# Side-chain replacements in a minibinder for a Corynebacterium methyltransferase domain protein

The starting design is a 94-residue minibinder that lays its fourth strand alongside the N-terminal strand of its target, a Corynebacterium protein containing a methylated-DNA-[protein]-cysteine S-methyltransferase DNA-binding domain. Every structure and binding outcome here is computed, with nothing measured.

Target sequence: MVESLELSDATERVLQACERIPSGCVASYGEVGVQAGLGARQVGRIMREHGHLVCWWRVVRADGSSAVADRARAHWDEEGIAHDGERVDMRAHRFEWDG

Starting binder: SSTLVVEGVKGEMVLEIKVIQPDDGNVVIVASKYPKSSKGPNGPRKRFVVTLPKSDKKLTQKDMEKLIEEHIDNMYNFIKDFLDVPPKVLSFNQ

The two are predicted to dock like this:
């Protein structure tokens, strides 16, 4: 089935905030939410639906964990993001937002 | 995954069309519009997304170009101002 859709302003704010995270860095859903003007749960929902359009592995929970760690590990390894298989080292890789 | 990126420029505006075939999952066409001044991760943009069925085969560059052509009608209102602009392939990664 072919589906098509113009993305909403809220979705765009989330995806564009994610696109600001450089390779080798991560941010939490809450931090993306601050940039997008949304709560962490709304960011999570948008990322589940549209995250595949951006570097979704760079967005993790505040403690560095991810519900999709098994799919993210290869991306983390490629970008040099330290992790223990389940959690990203947030102290080493957390993106510092300017704004 | 495999990605084709094509670009058309008209005046101050850029249309970028990206075709993404993930290792497992649906093929996606993403049309993005933004001002030239906004090129980069921090600029405003609008996106139109076409989600296609999974493909049984690894798509070549020609296959992805054909998918764009075949689905122009789905994106028409979003891309119509760029239809007279010759497209430029920026990249193809596989």
């Amino acid at each position: 089935m072919v589906e098509s859709l113009e993305l909403s302003d809220a979705t765009e704010r989330v995806l564009q905030a994610c696109e600001r995270i450089p390779s080798g860095c991560v941010a939490s859903y809450g931090e993306v939410g601050v940039q997008a003007g949304l709560g962490a749960r709304q960011v999570g929902r948008i990322m589940r639906e549209h995250g595949h359009l951006v570097c979704w592995w760079r967005v993790v929970r505040a403690d560095g964990s991810s519900a999709v760690a098994d799919r993210a590990r290869a991306h983390w390894d490629e970008e040099g993001i330290a992790h223990d298989g389940e959690r990203v080292d947030m102290r080493a890789h957390r993106f510092e937002w300017d704004g | 995954s495999s990605t084709l990126v094509v670009e058309g420029v008209k005046g101050e505006m850029v249309l970028e069309i990206k075709v993404i075939q993930p290792d497992d999952g649906n093929v996606v066409i993403v049309a993005s519009k933004y001002p030239k001044s906004s090129k980069g991760p921090n600029g405003p943009r609008k996106r139109f997304v076409v989600t296609l069925p999974k493909s049984d085969k690894k798509l070549t560059q020609k296959d992805m170009e054909k998918l764009i052509e075949e689905h122009i009608d789905n994106m028409y209102n979003f891309i119509k101002d760029f239809l007279d602009v010759p497209p430029k392939v920026l990249s193809f990664n596989q």

Binder Arg47, Val49 and Thr51 form backbone hydrogen bonds with target Leu7, Leu5 and Glu3. Arg47 also makes salt bridges to target Glu12 and Glu19, while the preceding loop rests against target Gln16, Glu19 and Arg20.

All replacements are in the binder, and target residues are marked as such. Each variant is built on the baseline, the best design so far, and is discarded unless it improves on it.

## D24N+K46R

Q: What does D24N+K46R do to the starting design?

A: Predicted affinity increases, and this becomes the baseline. On the pairing strand, Lys46 forms a salt bridge with target Asp9, whereas Arg46 forms one with target Glu6. Val50 also gains contact with target Ser4. Loop position 24 has no steady contact either way, so arginine's broad charged group is the likelier cause, though it is not tested alone.

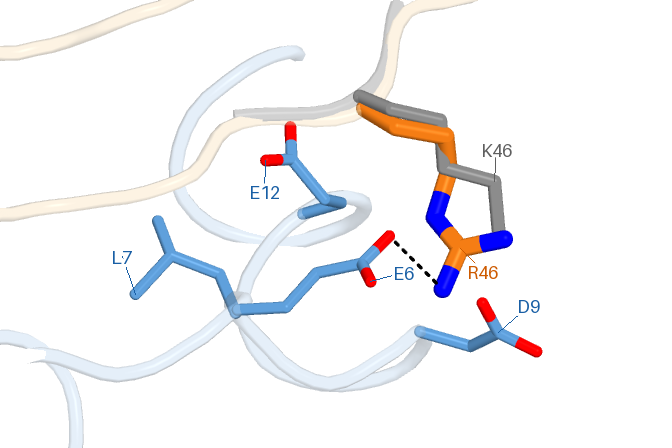
K46R near target Glu6, Leu7, Asp9 and Glu12, with the old side chain gray, the new one orange and target residues blue. Only one of the repeated predictions is pictured each time, with dashes for its possible hydrogen bonds; some don't hold up in repeat predictions, and the text doesn't count them.

## P41E+F78M

Q: How does P41E+F78M fare?

A: The modelled interaction gets much weaker. Loop residue Pro41 leans on target Glu19, and helix residue Phe78 on target Glu6. Neither replacement holds its contact, and Val50 loses target Ser4. Both rings may offer firmer surfaces than flexible chains do.

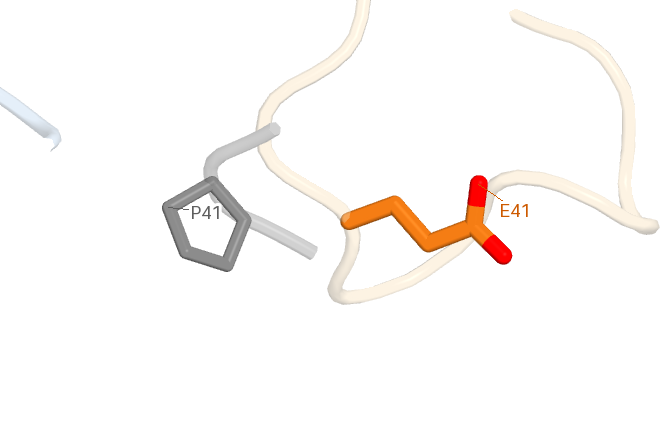
P41E, with the old binder laid onto the new pose and no target residue close enough to draw.

## V50M+N74D

Q: What follows from V50M+N74D?

A: Predicted affinity decreases sharply. Met50, on the strand, keeps target Ser4 and adds target Val2, while helical Asp74 loses asparagine's faint contact with both. These contacts hardly explain the loss. Added negative charge near an acidic target strand may contribute.

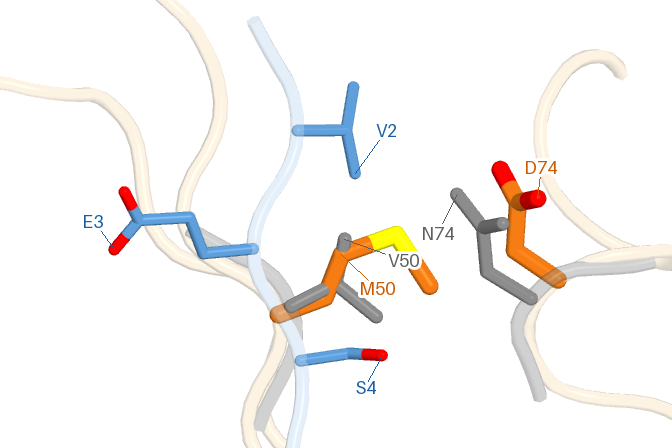
V50M and N74D with target Val2, Glu3 and Ser4.

## N42E+R45N

Q: How does the loop respond to N42E+R45N?

A: The pair is predicted to be very damaging. Position 42 moves from target Arg20 to target Glu19, bringing like charges together. Asn45 keeps the backbone hydrogen bond to target Gln16 but loses arginine's packing there. Both replacements make the loop more negative, probably a poor match for this acidic helix.

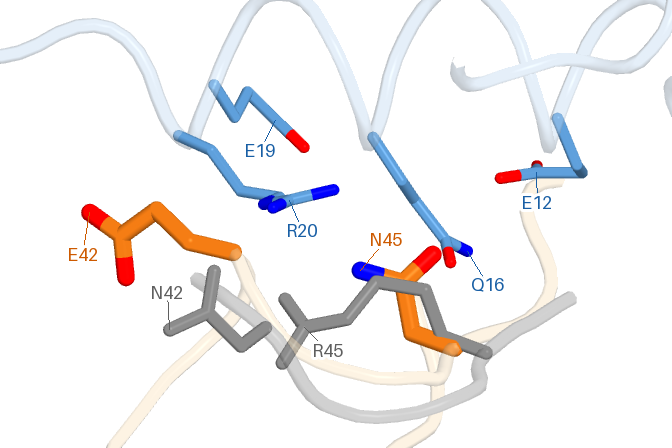
R45N and N42E with target Glu12, Gln16, Glu19 and Arg20.

## V50H+T51I

Q: What happens with V50H+T51I?

A: The modelled interaction gets far weaker, and no reliable pose emerges. In the baseline, Val50 touches target Ser4 and Thr51 pairs with the backbone of target Glu3. Larger side chains might disturb this strand pairing, but neither can be singled out.

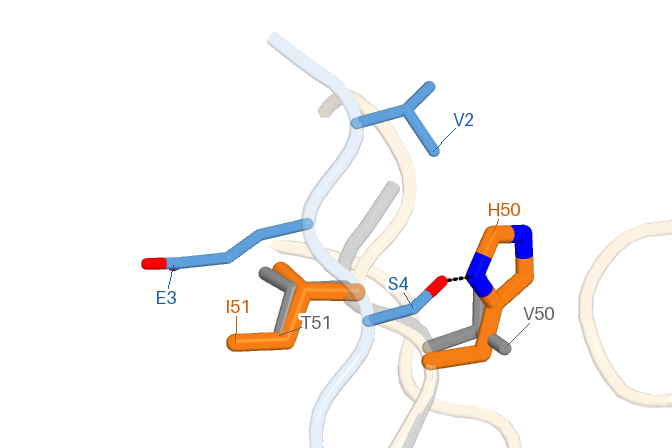
T51I and V50H with target Val2, Glu3 and Ser4.

## P22Y+L90I

Q: What is the effect of P22Y+L90I?

A: It is predicted to be advantageous, and both replacements are carried forward. On the second strand, Pro22 has no steady contact, but Tyr22 lies against target His52 and hydrogen-bonds to its backbone. Position 90 stays off the interface, so tyrosine's long reach, ring and hydroxyl probably account for the gain.

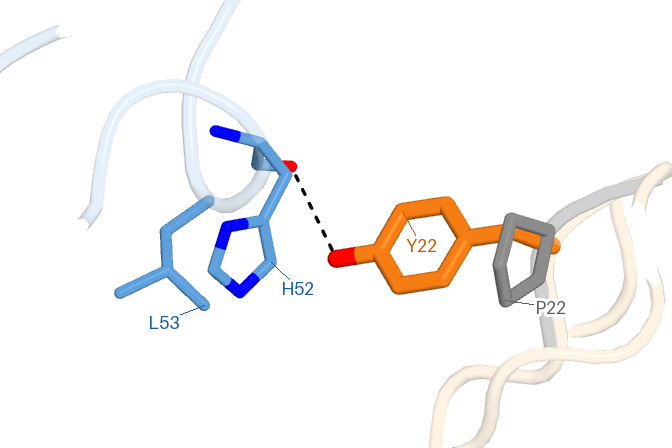
P22Y with target His52 and Leu53.

## L52D+P53A

Q: How does L52D+P53A affect the strand's end?

A: Predicted affinity decreases greatly. Leu52 sits against target Val2, whereas Asp52 only grazes it and target Met1. Ala53 loses proline's light touch on target Val2. A charged carboxylate is probably a poor partner for these hydrophobic residues.

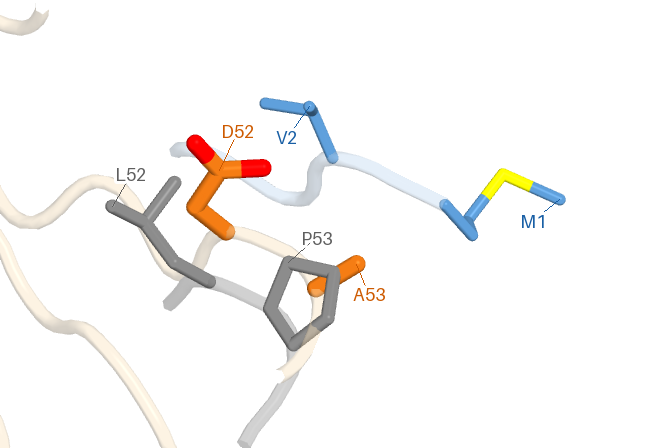
L52D and P53A with target Met1 and Val2.

## R46Q+N74A

Q: Where does R46Q+N74A leave the design?

A: The modelled interaction gets much weaker. In this baseline, Arg46 bridges target Glu6 and Asp9 and hydrogen-bonds to the backbone of target Leu7. Neutral Gln46 merely brushes target Glu6 and Glu12, and Val50 loses target Ser4. Position 74 is marginal before and after, which points to the lost charge.

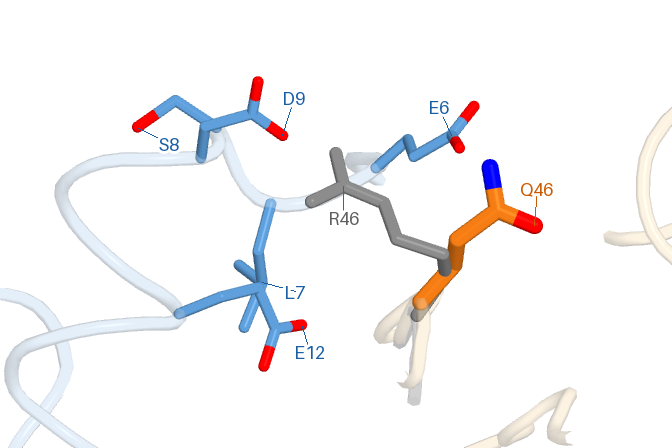
R46Q with target Glu6, Leu7, Ser8, Asp9 and Glu12.

## R47Q+F78L

Q: What comes of R47Q+F78L?

A: It is predicted to be highly damaging, and the pose changes. Arg47 lies against target Leu7 and Leu15 while bridging target Glu12 and Glu19. Gln47 instead contacts target Glu6 and the backbone of target Leu7, without salt bridges. Leu78 loses target Glu6, so either replacement could contribute.

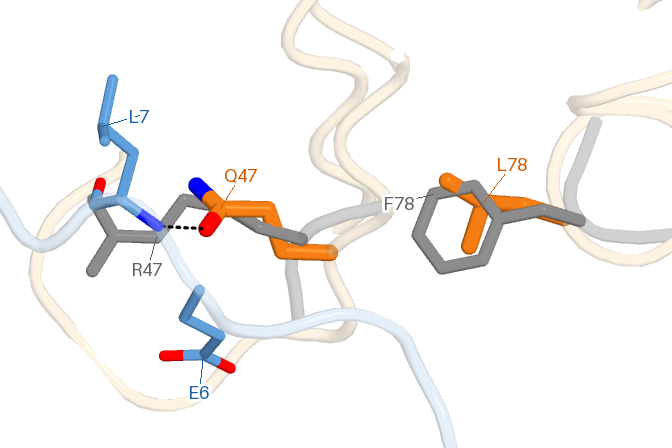
R47Q and F78L with target Glu6 and Leu7, the old binder laid onto the new pose.

## R47W+F78Q

Q: What about R47W+F78Q?

A: Predicted affinity decreases steeply, and the binder cannot be placed with confidence. Tryptophan offers bulk but no charge for target Glu12 and Glu19, while Gln78 removes the ring beside target Glu6. Size alone seems unable to substitute for Arg47.

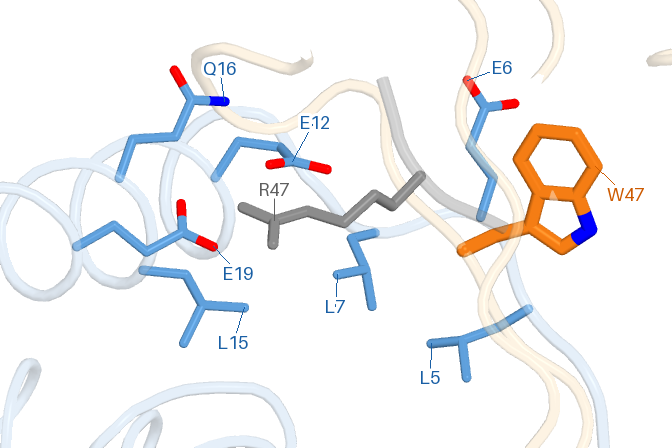
R47W laid onto the baseline pose, with target Leu5, Glu6, Leu7, Glu12, Leu15, Gln16 and Glu19.

## R47N+V50N

Q: How does the strand take R47N+V50N?

A: The modelled interaction gets far weaker, with no dependable pose. Asn47 lacks arginine's reach and charge, and Asn50 replaces the valine beside target Ser4. Asparagine also favors strands less than valine does, which may loosen the pairing.

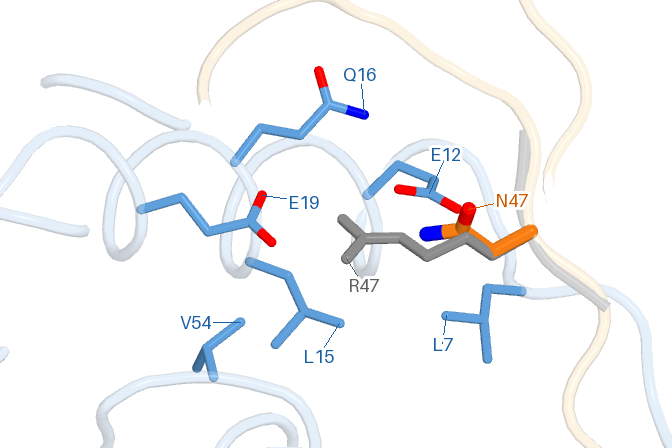
R47N laid onto the baseline pose, with target Leu7, Glu12, Leu15, Gln16, Glu19 and Val54.

## V28G+F78L

Q: What does V28G+F78L change?

A: The combination is predicted to be severely damaging and leaves the pose uncertain. Val28, on the third strand, only skims target His52 and Leu53, so glycine may chiefly unsettle the binder's own sheet. Leu78 again removes the ring next to target Glu6.

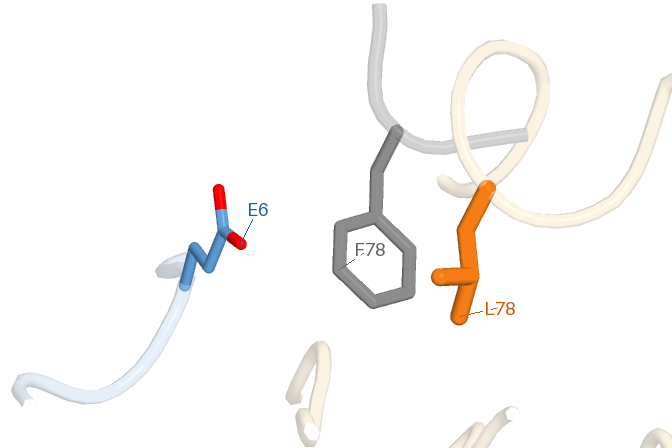
F78L with target Glu6.

## R45Q+R46N

Q: How does R45Q+R46N turn out?

A: Predicted affinity decreases markedly, and no pose is trustworthy. Arg45 meets target Gln16 through a backbone hydrogen bond, and Arg46 bridges target Glu6 and Asp9. Neutral amides cannot form salt bridges, so the lost positive charge is a plausible cause.

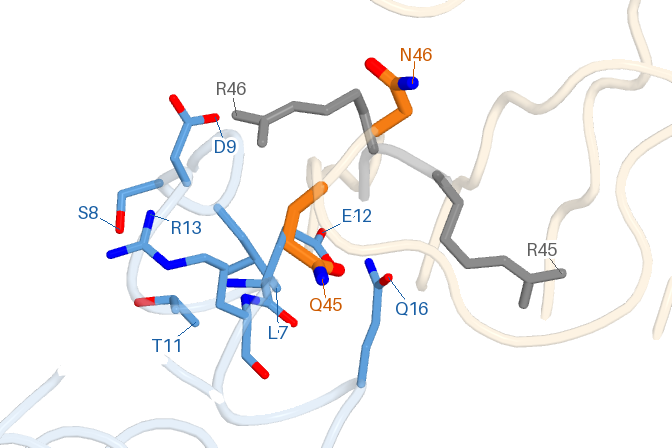
R46N and R45Q laid onto the baseline pose, with target Leu7, Ser8, Asp9, Thr11, Glu12, Arg13 and Gln16.

## L4Y+P44G

Q: What results from L4Y+P44G?

A: The modelled interaction gets stronger, making this the baseline. Position 4, on the first strand, has no steady contact either way. In the loop, Gly44 gives up proline's slight contact with target Gln16, and Asn42 loses target Arg20. The contacts do not explain the gain, though glycine might let the loop relax.

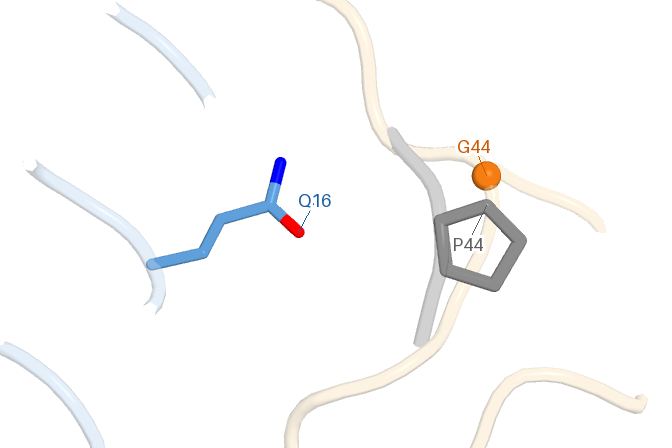
P44G with target Gln16.

## R46K+F48Q

Q: How does R46K+F48Q compare?

A: Predicted affinity decreases. Lys46 retains only the salt bridge to target Asp9. Phe48 covers target Ser4, Leu5 and Glu6, whereas Gln48 hydrogen-bonds to that serine and touches the glutamate. Asn74 gains a backbone hydrogen bond with target Ser4, while Val50 loses its contact there. The new bonds apparently do not repay the losses.

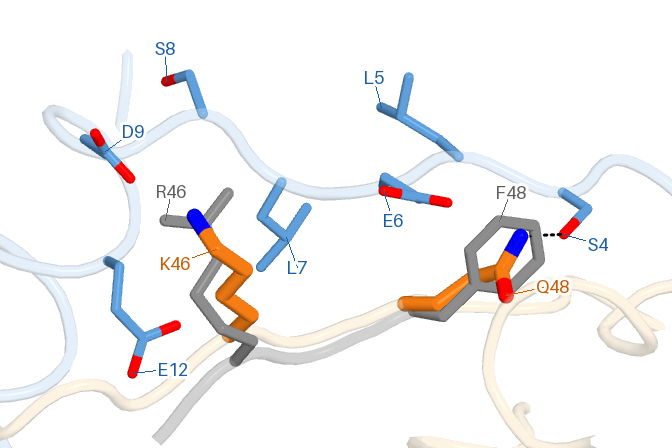
R46K and F48Q with target Ser4 through Asp9 and Glu12.

## F48M+V50N

Q: What is the outcome of F48M+V50N?

A: It is predicted to be very damaging. Met48 touches only target Glu6, and Asn50 trades packing for a hydrogen bond to target Ser4. Arg46 also loses target Asp9 and the backbone of target Leu7. The original hydrophobic pair may hold the strand in place for its neighbor.

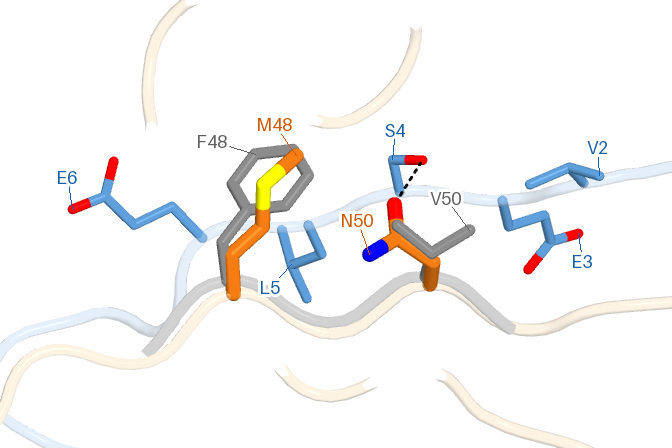
F48M and V50N with target Val2 through Glu6.

## R47Q+F48M

Q: What does R47Q+F48M do?

A: The modelled interaction gets much weaker, and the pose shifts. Gln47 keeps only target Leu7, and Met48 has no steady contact. Tyr22 moves from target His52 to target Leu15, and Arg45 loses its bond to target Gln16. New links from Ser1 to target Glu19 and Lys18 to target Glu12 evidently fail to compensate.

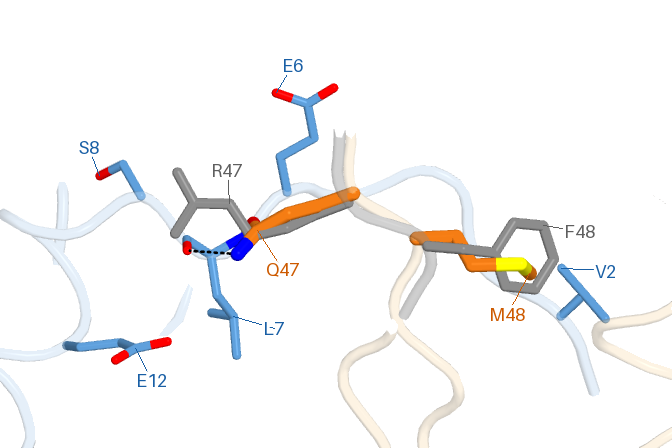
R47Q and F48M with target Val2, Glu6, Leu7, Ser8 and Glu12, the old binder laid onto the new pose.

## The final design and what the target favors

The best design carries L4Y+P22Y+D24N+P44G+K46R+L90I. Its interface is confidently modelled, and its predicted affinity is far above that of the start.

Final binder: SSTYVVEGVKGEMVLEIKVIQYDNGNVVIVASKYPKSSKGPNGGRRRFVVTLPKSDKKLTQKDMEKLIEEHIDNMYNFIKDFLDVPPKVISFNQ

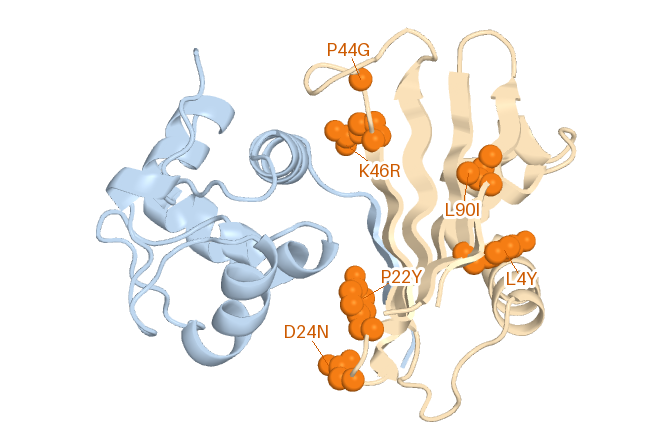
The final complex, with the target pale blue, the binder pale orange and side chains that differ from the start as orange spheres.

The predictions favor a strand paired with the target's N-terminal backbone through binder positions 47, 49 and 51. They favor arginine at 46 for target Glu6 and Asp9, and at 47 for target Glu12 and Glu19. Hydrophobic side chains suit the rest: Phe48 and Val50 over target Ser4, Val49 against target Leu7, Leu52 against target Val2, and Phe78 beside target Glu6. Tyr22 adds a hold on target His52, while Pro41 and Arg45 rest on the target helix.

The models disfavor neutralizing these arginines, adding acidic residues at the interface, replacing either phenylalanine, and trading strand packing for polar contacts. Because replacements always come in pairs, each single-position preference remains an inference.